Q: The target is the restriction endonuclease type IV Mrr domain-containing protein from Cnuibacter physcomitrellae.
Target sequence: MAAGLLSEDDVVRSVMAHLKAGGWTIESFALSHQHGDDIVAVRGMEKLLVEAKGEGSSRVGSRRHGLAFNRNQVRTHVSVAVVRAMQVVSSAHAAAAIALPSNVLHRSEVTRIAVALRMIGVQVFWVAADGSVELQA
Starting binder, the first parent sequence: DKKLEELVEELVEFLKEEKKIPRLDIAIFIVIIGLLSENKEENIELLKELYEKMKKMSRKEIIELMDKEVNKFMNQ

Structure prediction before any mutation:
């Protein structure tokens, strides 16, 4: 069994594939070495911005390469993603989503705020290790 | 989880109906409180404390508190 972790790039690629299958056109995207919004997708009059986070460092040569993020790192990453999504919603220029690895730590962090995220219209995409994507109901 | 959901629903209804605060502003504020909490139990405790405090505050005071916390958090 491979010990691979979902990198942020893995999450971005999986969500783009999911969105394309759902009829979205990817207007732009950014991988870890690029600047800009992680995913900008359009479908008719709808525009969606997605902020993605991985579950471990993808940087070759970093001292944490190959290590899964711990609870504090996950909390920080989820908080950053949520703040960005709230900024998008507040601007009223696009719909917002966050995309996260479907693991215990990330799901636990979202559980605390899931009701309120639904109320503000922020979508959550859960990306599994096999690349499949589930939209949180 | 039902305890947290029920508290959030009650707080939202209070702020929306009694203090006439827009639902979106309330929801964003509640997200921020959740992010500041260490766990679900602390989240519930913070929300309860805020709810009791807000019952004694005017609409203007509540909006000022919410704007301050949201702006501080969103601009960090």
């Amino acid at each position: 069994m491979a010990a691979g972790l979902l990198s942020e790039d893995d999450v971005v690629r999986s969500v783009m594939a999911h969105l394309k299958a759902g009829g979205w056109t990817i207007e732009s995207f950014a991988l870890s070495h690029q600047h800009g919004d992680d995913i900008v997708a359009v479908r008719g009059m709808e525009k969606l911005l997605v902020e993605a986070k991985g579950e471990g460092s993808s940087r070759v040569g970093s001292r944490r390469h190959g290590l899964a993020f711990n609870r504090n790192q996950v909390r920080t990453h989820v908080s950053v993603a949520v703040v960005r999504a709230m900024q998008v919603v507040s601007s009223a220029h696009a719909a917002a989503a966050i995309a996260l690895p479907s693991n215990v730590l990330h799901r636990s962090e979202v559980t605390r705020i899931a009701v309120a995220l639904r109320m503000i219209g922020v979508q959550v995409f859960w990306v599994a290790a096999d690349g499949s994507v589930e939209l949180q109901a | 989880d039902k305890k947290l959901e029920e508290l959030v629903e009650e707080l939202v209804e209070f702020l929306k109906e009694e203090k006439k605060i827009p639902r979106l502003d309330i929801a964003i504020f509640i997200v921020i409180i959740g992010l500041l909490s260490e766990n679900k139990e602390e989240n519930i405790e913070l929300l309860k404390e805020l709810y009791e405090k807000m019952k004694k505050m005017s609409r203007k005071e509540i909006i000022e508190l919410m704007d301050k916390e949201v702006n501080k958090f969103m601009n960090q």
Every structure and every verdict on binding here comes from computed models; none has been tested by experiment. How does Val31→Thr/Leu35→Glu/Met74→Leu alter the way the binder recognises the target?

A: Recognition is predicted to worsen. In the parent sequence, Val31 and Leu35 sit on the binder's second helix and Met74 on its fourth. Val31 rests against the target's Met86, Ala116 and Leu117, Leu35 against its Ser79, Val82 and Ile113, and Met74 against its Val83, Met86 and Gln87. The mutant's modelled pose is too uncertain to show what replaces these contacts. A charged glutamate in place of a leucine that meets mostly nonpolar side chains is a plausible cause, but the three mutations are not separated. The parent sequence stands.

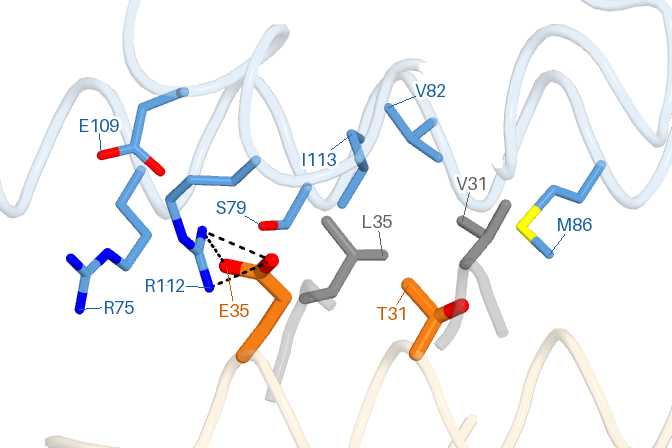
Leu35→Glu and Val31→Thr near the target's Ser79, Val82, Met86 and Ile113, with the old side chains gray, the new ones orange and the target's residues blue. The close-ups each come from a single predicted structure, whose polar contacts are dashed; the text follows the consensus of the predictions, so the two can differ.

Q: Assess whether the Glu13→Asp/Phe14→Tyr/Asn43→Ala variant is likely to gain or lose affinity for the target.

A: It is predicted to lose affinity. Glu13 and Phe14, on the binder's first helix, have no steady contact with the target. Asn43, on the third helix, does: its side chain hydrogen-bonds to the backbone of the target's Arg112. Alanine cannot make that bond, which may explain part of the loss, though the mutant's pose is unreliable and the mutations came together. The parent sequence is unchanged.

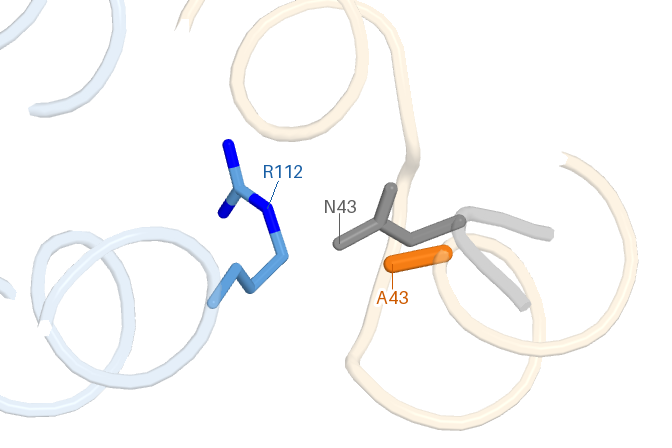
Asn43→Ala beside the target's Arg112.

Q: After Ala27→Gly/Leu50→His/Ile63→Leu, how well does this binder bind?

A: Probably better than before. Ala27, on the binder's second helix, packs against the target's Met119 and Ile120; Gly27 only grazes them and Ala116. Nearby, the binder's Ile26 now packs on Met119, while Leu35 loses its contact with the target's Ile113. Positions 50 and 63, on helices three and four, have no steady target contact before or after. With contacts both gained and lost, the interface does not clearly explain the improvement. All three mutations enter the parent sequence.

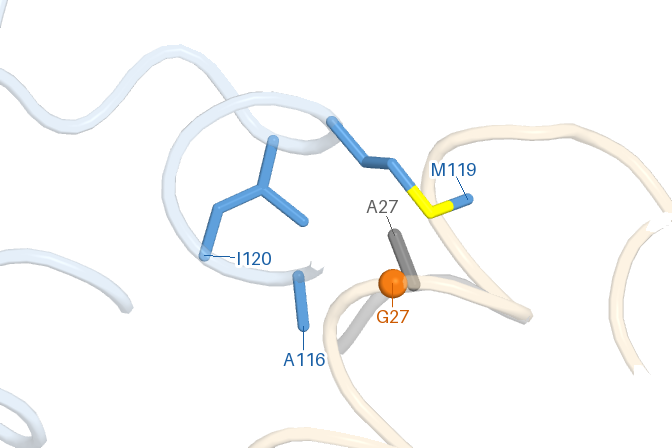
Ala27→Gly near the target's Ala116, Met119 and Ile120.

Q: Answer with up, down, or flat: how does the Asp1→Phe/Leu4→Lys/Gly34→Val variant affect binding?

A: Down, and the predicted drop is large. Asp1, at the binder's start, has no steady target contact. Leu4, on helix one, packs on the target's Arg112, and Gly34, on helix two, hydrogen-bonds to the same arginine through its backbone. Lys4 would bring a positive charge towards a positively charged residue, a likely handicap. No trustworthy pose shows the new contacts, and Val34 could be contributing too. The parent sequence stays put.

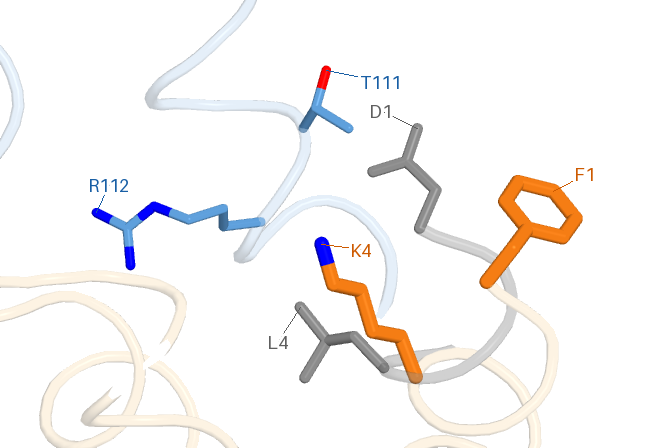
Leu4→Lys and Asp1→Phe near the target's Thr111 and Arg112, with the variant laid onto the earlier pose.

Q: How does Val8→Ala/Leu35→Met/Phe73→Leu alter the way the binder recognises the target?

A: Recognition is predicted to worsen greatly. Val8, on the binder's first helix, packs on the target's Val115. Leu35, on the second, packs on Ser79 and Val82, and its backbone hydrogen-bonds to Arg75. Phe73, on the fourth, packs on Val83. All three replacements are still nonpolar, so polarity is not the issue; shrinking Val8 and Phe73 may leave contacts poorly filled. The model gives no dependable pose to check this, nor does it single out one mutation. The parent sequence remains.

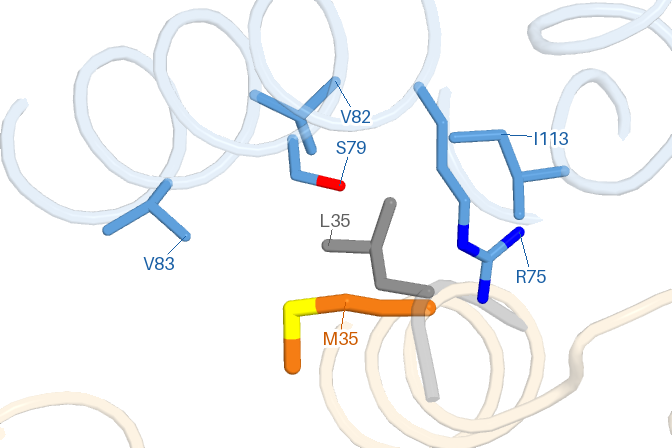
Leu35→Met near the target's Arg75, Ser79, Val82 and Ile113, with the variant laid onto the earlier pose.

Q: Assess whether the Asp1→Arg/Arg23→Gln/Leu24→Glu variant is likely to gain or lose affinity for the target.

A: Likely to lose a great deal of affinity, according to the prediction. On the binder's second helix, Arg23 packs on the target's Met119 and its side chain hydrogen-bonds to that residue's backbone, while Leu24 packs on the target's Ile120. Asp1 has no steady contact. Glu24 would set a charge against a nonpolar isoleucine, a reasonable suspect, but the mutant's interface cannot be read with confidence and the mutations are not isolated. The parent sequence holds.

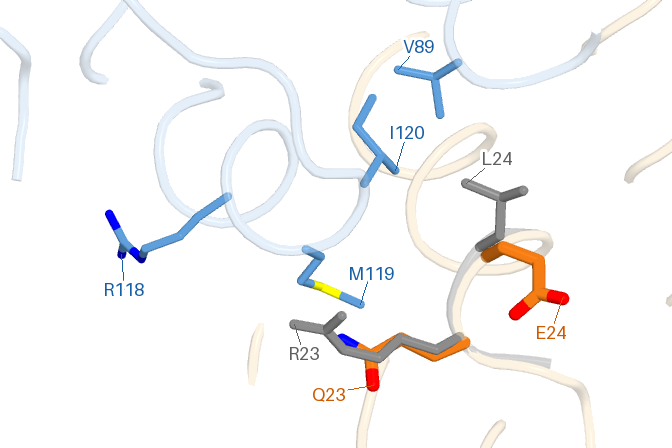
Leu24→Glu and Arg23→Gln near the target's Arg118, Met119 and Ile120, with the variant laid onto the earlier pose.

Q: After Arg23→Leu/Leu35→His/Leu36→Asp, how well does this binder bind?

A: Probably far less well than before. All three positions are on the binder's second helix. Arg23 contacts the target's Met119, Leu35 packs on Ser79 and Val82, and Leu36 only brushes Arg75. The mutant has no reliable pose. Replacing two leucines with more polar side chains probably weakens the nonpolar character of this helix, although the separate effects remain unknown. The parent sequence is kept.

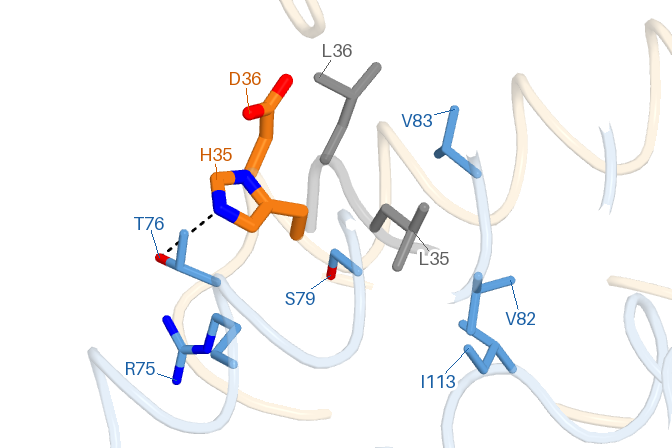
Leu35→His and Leu36→Asp near the target's Arg75, Ser79, Val82 and Ile113.

Q: Answer with up, down, or flat: how does the Glu9→Asn/Val70→Tyr variant affect binding?

A: Up, by prediction. Neither original residue has a steady target contact. In the mutant, Asn9 on the binder's first helix lightly touches the target's Val115, and Tyr70 on the fourth lightly touches Met86 and Ser90. Tyrosine's larger side chain may help it reach the target, but these are faint contacts and the two effects are not separated. Both mutations join the parent sequence.

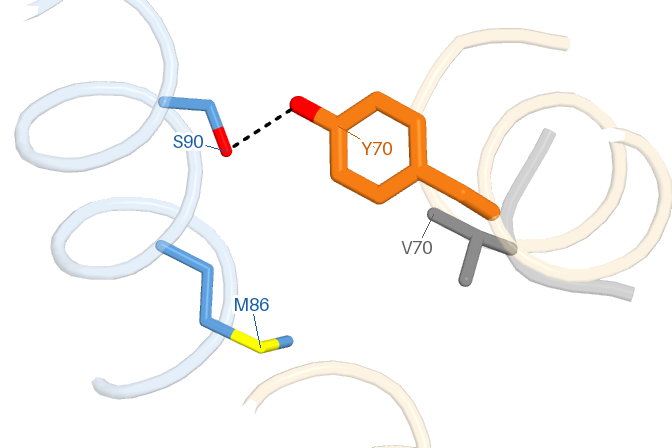
Val70→Tyr near the target's Met86 and Ser90.

Q: How does Glu13→Asp/Ile26→Ala/Asn43→Ala alter the way the binder recognises the target?

A: Recognition is predicted to improve, though the contacts do not say why. On the binder's second helix, Ala26 gives up the packing Ile26 had on the target's Met119, and neighbouring Arg23 loses its hydrogen bond to that residue's backbone. Position 13 has no steady contact either way. Asn43 has only a marginal contact with the target's Arg112 in this parent sequence, and Ala43 keeps a similar one. All three mutations are carried forward.

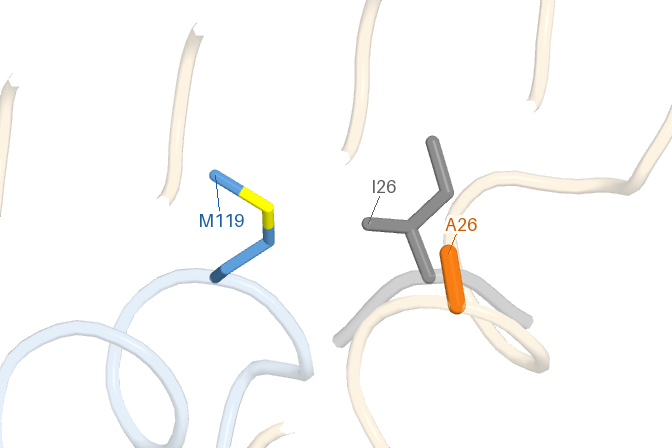
Ile26→Ala near the target's Met119.

Q: Assess whether the Phe14→Tyr/Asn39→Thr/Glu69→Ile variant is likely to gain or lose affinity for the target.

A: Likely neither; the predicted affinity holds. Positions 14 and 69, on the binder's first and fourth helices, make no steady target contact before or after. Asn39, in the loop after helix two, lightly touches the target's Arg112, and Thr39 does the same. With the interface so little altered, a flat result makes sense. The parent sequence does not change.

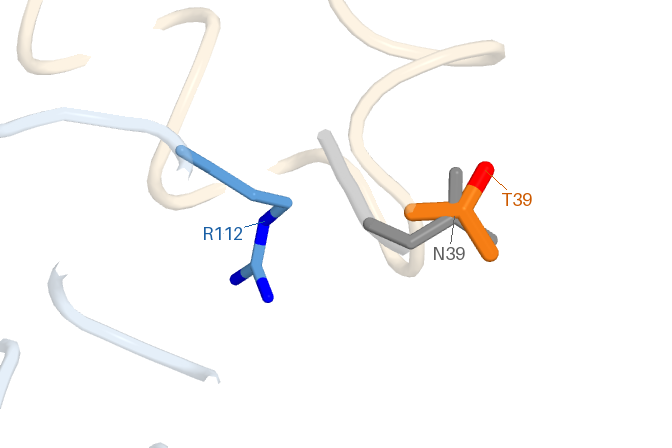
Asn39→Thr beside the target's Arg112.

Q: After Tyr51→Phe/Phe73→Ala, how well does this binder bind?

A: Probably far less well than before. Phe73, on the binder's fourth helix, packs on the target's Val83; Ala73 makes no steady contact. Tyr51, on the third helix, does not steadily touch the target in either form. The likeliest reason is therefore the loss of phenylalanine's large nonpolar surface, though an effect of position 51 within the binder cannot be excluded. The parent sequence keeps Phe73 and Tyr51.

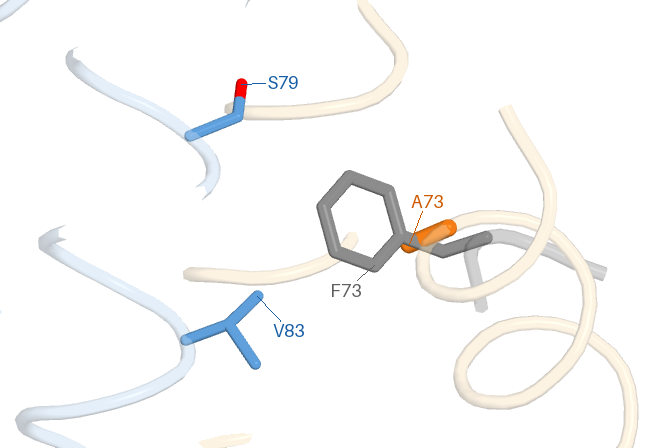
Phe73→Ala near the target's Ser79 and Val83.

Q: Answer with up, down, or flat: how does the Leu15→Val/Ile21→Val/Asn39→Thr variant affect binding?

A: Flat, the prediction suggests. Leu15 on the binder's first helix and Ile21 in the following loop have no steady target contact, and neither do their valine replacements. Thr39 again touches the target's Arg112 as lightly as Asn39 does. These are modest changes away from the main contacts, which fits the result. The parent sequence stays the same.

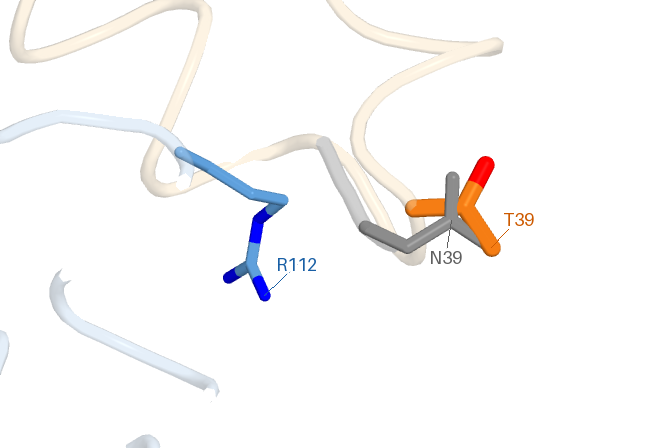
Asn39→Thr beside the target's Arg112.

Q: How does Lys40→Ile/Lys60→Glu alter the way the binder recognises the target?

A: Recognition is predicted to improve. Lys40, at the start of the binder's third helix, only skims the target's Thr111 and Arg112, whereas Ile40 packs on both. Removing a positive charge beside Arg112 probably helps. Elsewhere on the binder, Ile32 gains packing on the target's Met86 and Ser37 gains a hydrogen bond to Arg112. Position 60, on helix four, has no steady target contact, but its share is not isolated. Both mutations enter the parent sequence.

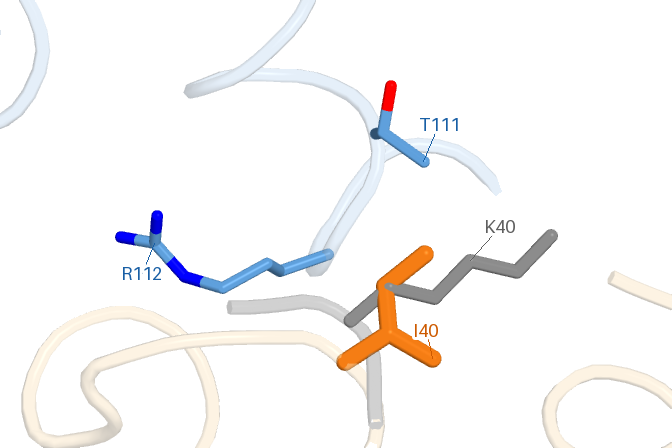
Lys40→Ile near the target's Thr111 and Arg112.

Q: Assess whether the Lys20→Gly/Asn39→Thr/Met74→Ala variant is likely to gain or lose affinity for the target.

A: Likely neither; affinity is predicted to stay about level. Met74, on the binder's fourth helix, packs on the target's Val83, while the smaller Ala74 only grazes Val83 and Gln87. The binder's Tyr70 now packs on the target's Met86, which may offset that loss. Position 20 makes no steady contact, and position 39 keeps its slight one with Arg112. The parent sequence retains Met74.

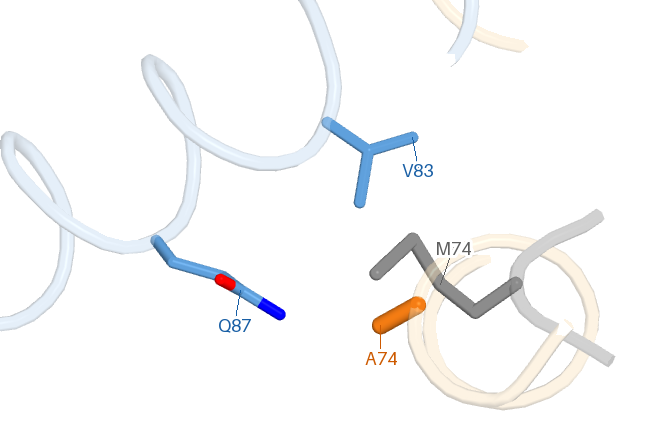
Met74→Ala near the target's Val83 and Gln87, with the old binder laid onto the new pose.

Q: After Glu5→Ala/Arg23→Tyr/Ser37→Lys, how well does this binder bind?

A: Probably much less well than before. Glu5, on the binder's first helix, packs on the target's Val115 and forms a salt bridge with Arg118. Ser37, in the loop after helix two, hydrogen-bonds to Arg112. Arg23 now only brushes Met119. The mutant removes a negative charge and adds a positive one opposite target arginines, a likely electrostatic penalty. Its pose is too doubtful to confirm this or divide the blame. The parent sequence stands.

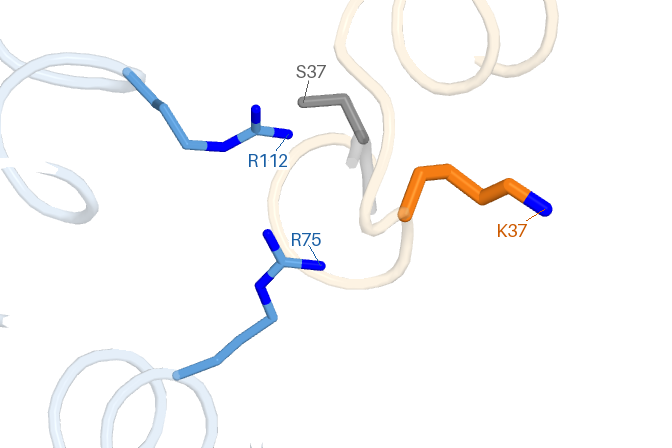
Ser37→Lys near the target's Arg75 and Arg112.

Q: Answer with up, down, or flat: how does the Gly34→Leu/Asn39→Trp variant affect binding?

A: Down, with a large predicted loss. Yet Leu34 keeps the backbone hydrogen bond to the target's Arg112 and adds packing on Ile113, while Trp39 packs on Arg71. The binder's Glu38 swaps its salt bridge with Arg75 for one with Arg71, still packing on Arg75, and Val31 loses contact with Leu117. These contacts do not account for so large a drop; the added bulk may disturb the fit. Neither mutation is kept.

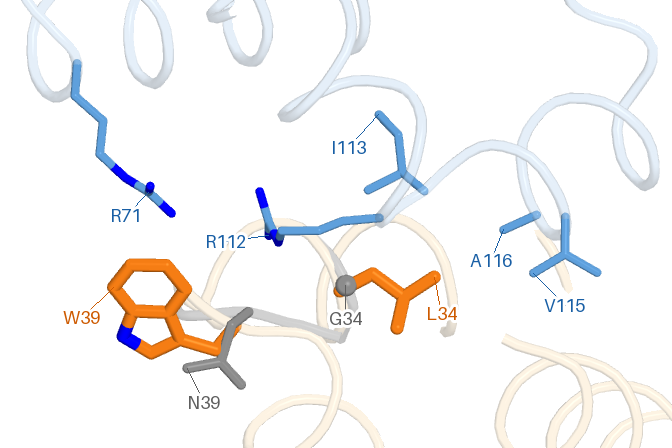
Gly34→Leu and Asn39→Trp near the target's Arg71, Arg112 and Ile113.

Q: How does Ile32→Ser/Asn39→Thr alter the way the binder recognises the target?

A: Recognition is predicted to worsen. Ile32, on the binder's second helix, packs on the target's Met86; Ser32 barely reaches it. Serine is smaller and more polar, so it probably suits this nonpolar neighbour less well. Asn39→Thr also appears in three mutants predicted to be level with their parent, which makes Ile32→Ser the likelier cause. The parent sequence keeps Ile32.

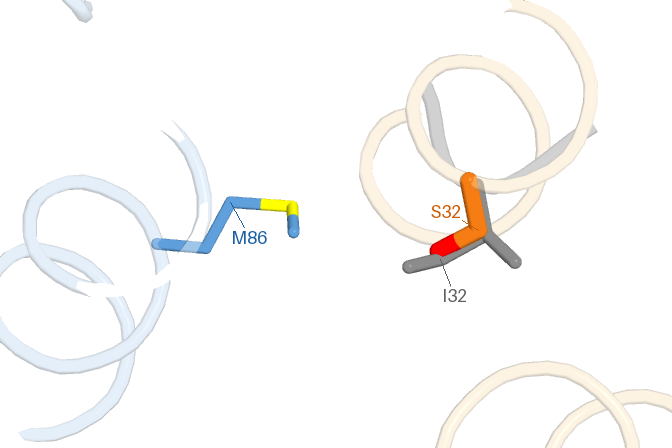
Ile32→Ser near the target's Met86.

Q: Assess whether the Val31→Tyr/Gly34→Gln/Met74→Tyr variant is likely to gain or lose affinity for the target.

A: Likely to lose much of it, the prediction indicates. Val31 packs on the target's Met86, Ala116 and Leu117, Gly34 offers its backbone hydrogen bond to Arg112, and Met74 packs on Val83. All three replacements are bulkier, and crowding is a plausible reason. With no dependable pose for the mutant, neither the crowding nor any one culprit can be confirmed. The parent sequence is retained.

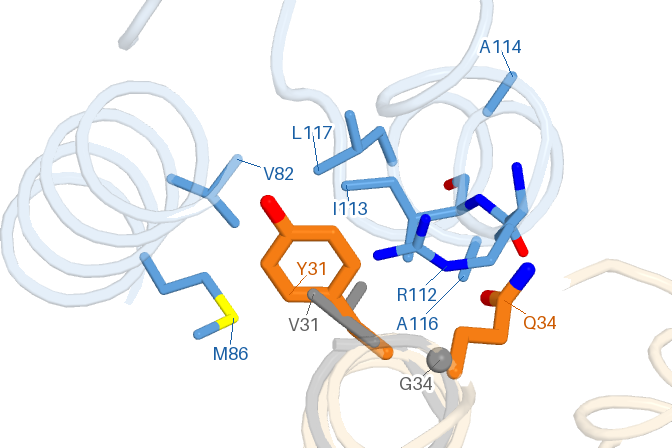
Val31→Tyr and Gly34→Gln near the target's Met86, Arg112, Ala116 and Leu117, with the variant laid onto the earlier pose.

Q: After Leu4→Val/Glu5→Lys, how well does this binder bind?

A: Probably far less well than before. On the binder's first helix, Leu4 packs on the target's Arg112, but Val4 only grazes Val115. Lys5 still packs on Val115, yet it places a positive charge near Arg118 where Glu5 made a salt bridge. That reversal probably hurts, though Val4 may share the blame. The binder's Ser37 also loses its hydrogen bond to Arg112. The parent sequence remains as it was.

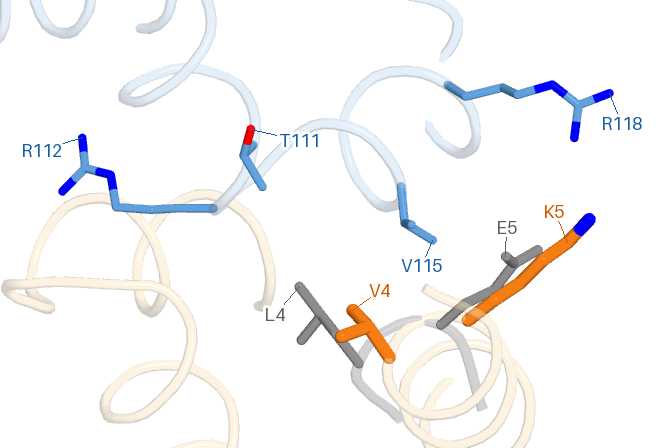
Glu5→Lys and Leu4→Val near the target's Arg112, Val115 and Arg118.

Q: Which sequence is best overall, and how does it compare with the starting one?

A: The best is the parent sequence as it now stands, predicted to bind far better than the start. It carries Glu9→Asn, Glu13→Asp, Ile26→Ala, Ala27→Gly, Lys40→Ile, Asn43→Ala, Leu50→His, Lys60→Glu, Ile63→Leu and Val70→Tyr.
Final sequence: DKKLEELVNELVDFLKEEKKIPRLDAGIFIVIIGLLSENIEEAIELLKEHYEKMKKMSREEILELMDKEYNKFMNQ

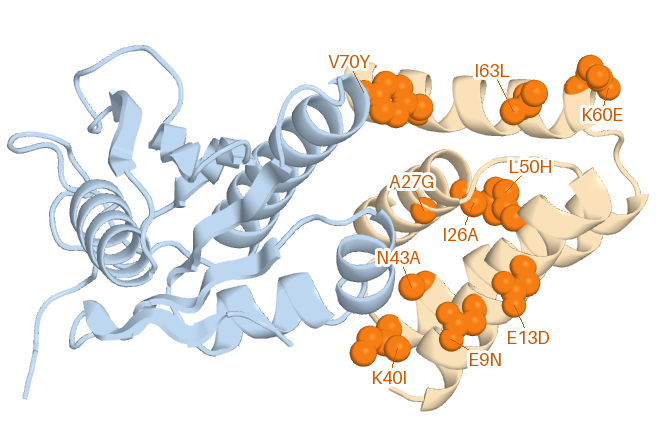
The whole final complex, with the target pale blue, the binder pale orange and the side chains that differ from the start shown as orange spheres.

Q: What does this target want from a binder?

A: The predictions favour a nonpolar second helix. Leu24, Ile28, Ile30, Val31, Ile32 and Leu35 line up against target residues such as Val82, Met86, Ala116, Leu117 and Ile120. Ile32 has the clearest support; 24, 31 and 35 were changed only alongside other contact residues, and 28 and 30 never were. On the first helix, Leu4, Val8 and Val12 add nonpolar contacts. On the fourth, Phe73 looks important for its large side chain against Val83.

Around the target's arginines, the predictions favour acidic or neutral partners: Glu5 facing Arg118, Glu38 facing Arg71 and Arg75, and Ser37 and Ile40 beside Arg112. Position 34 seems best left as glycine, since valine, leucine and glutamine all appear in much weaker mutants, though never alone.

Other positions look more forgiving. Asn39 tolerates threonine, and Met74→Ala sits in a mutant that holds level, although leucine and tyrosine there accompany losses. What to avoid, on this evidence, is charge or added polarity on the nonpolar face of helix two, positive charge near the arginines, and bulk at position 34.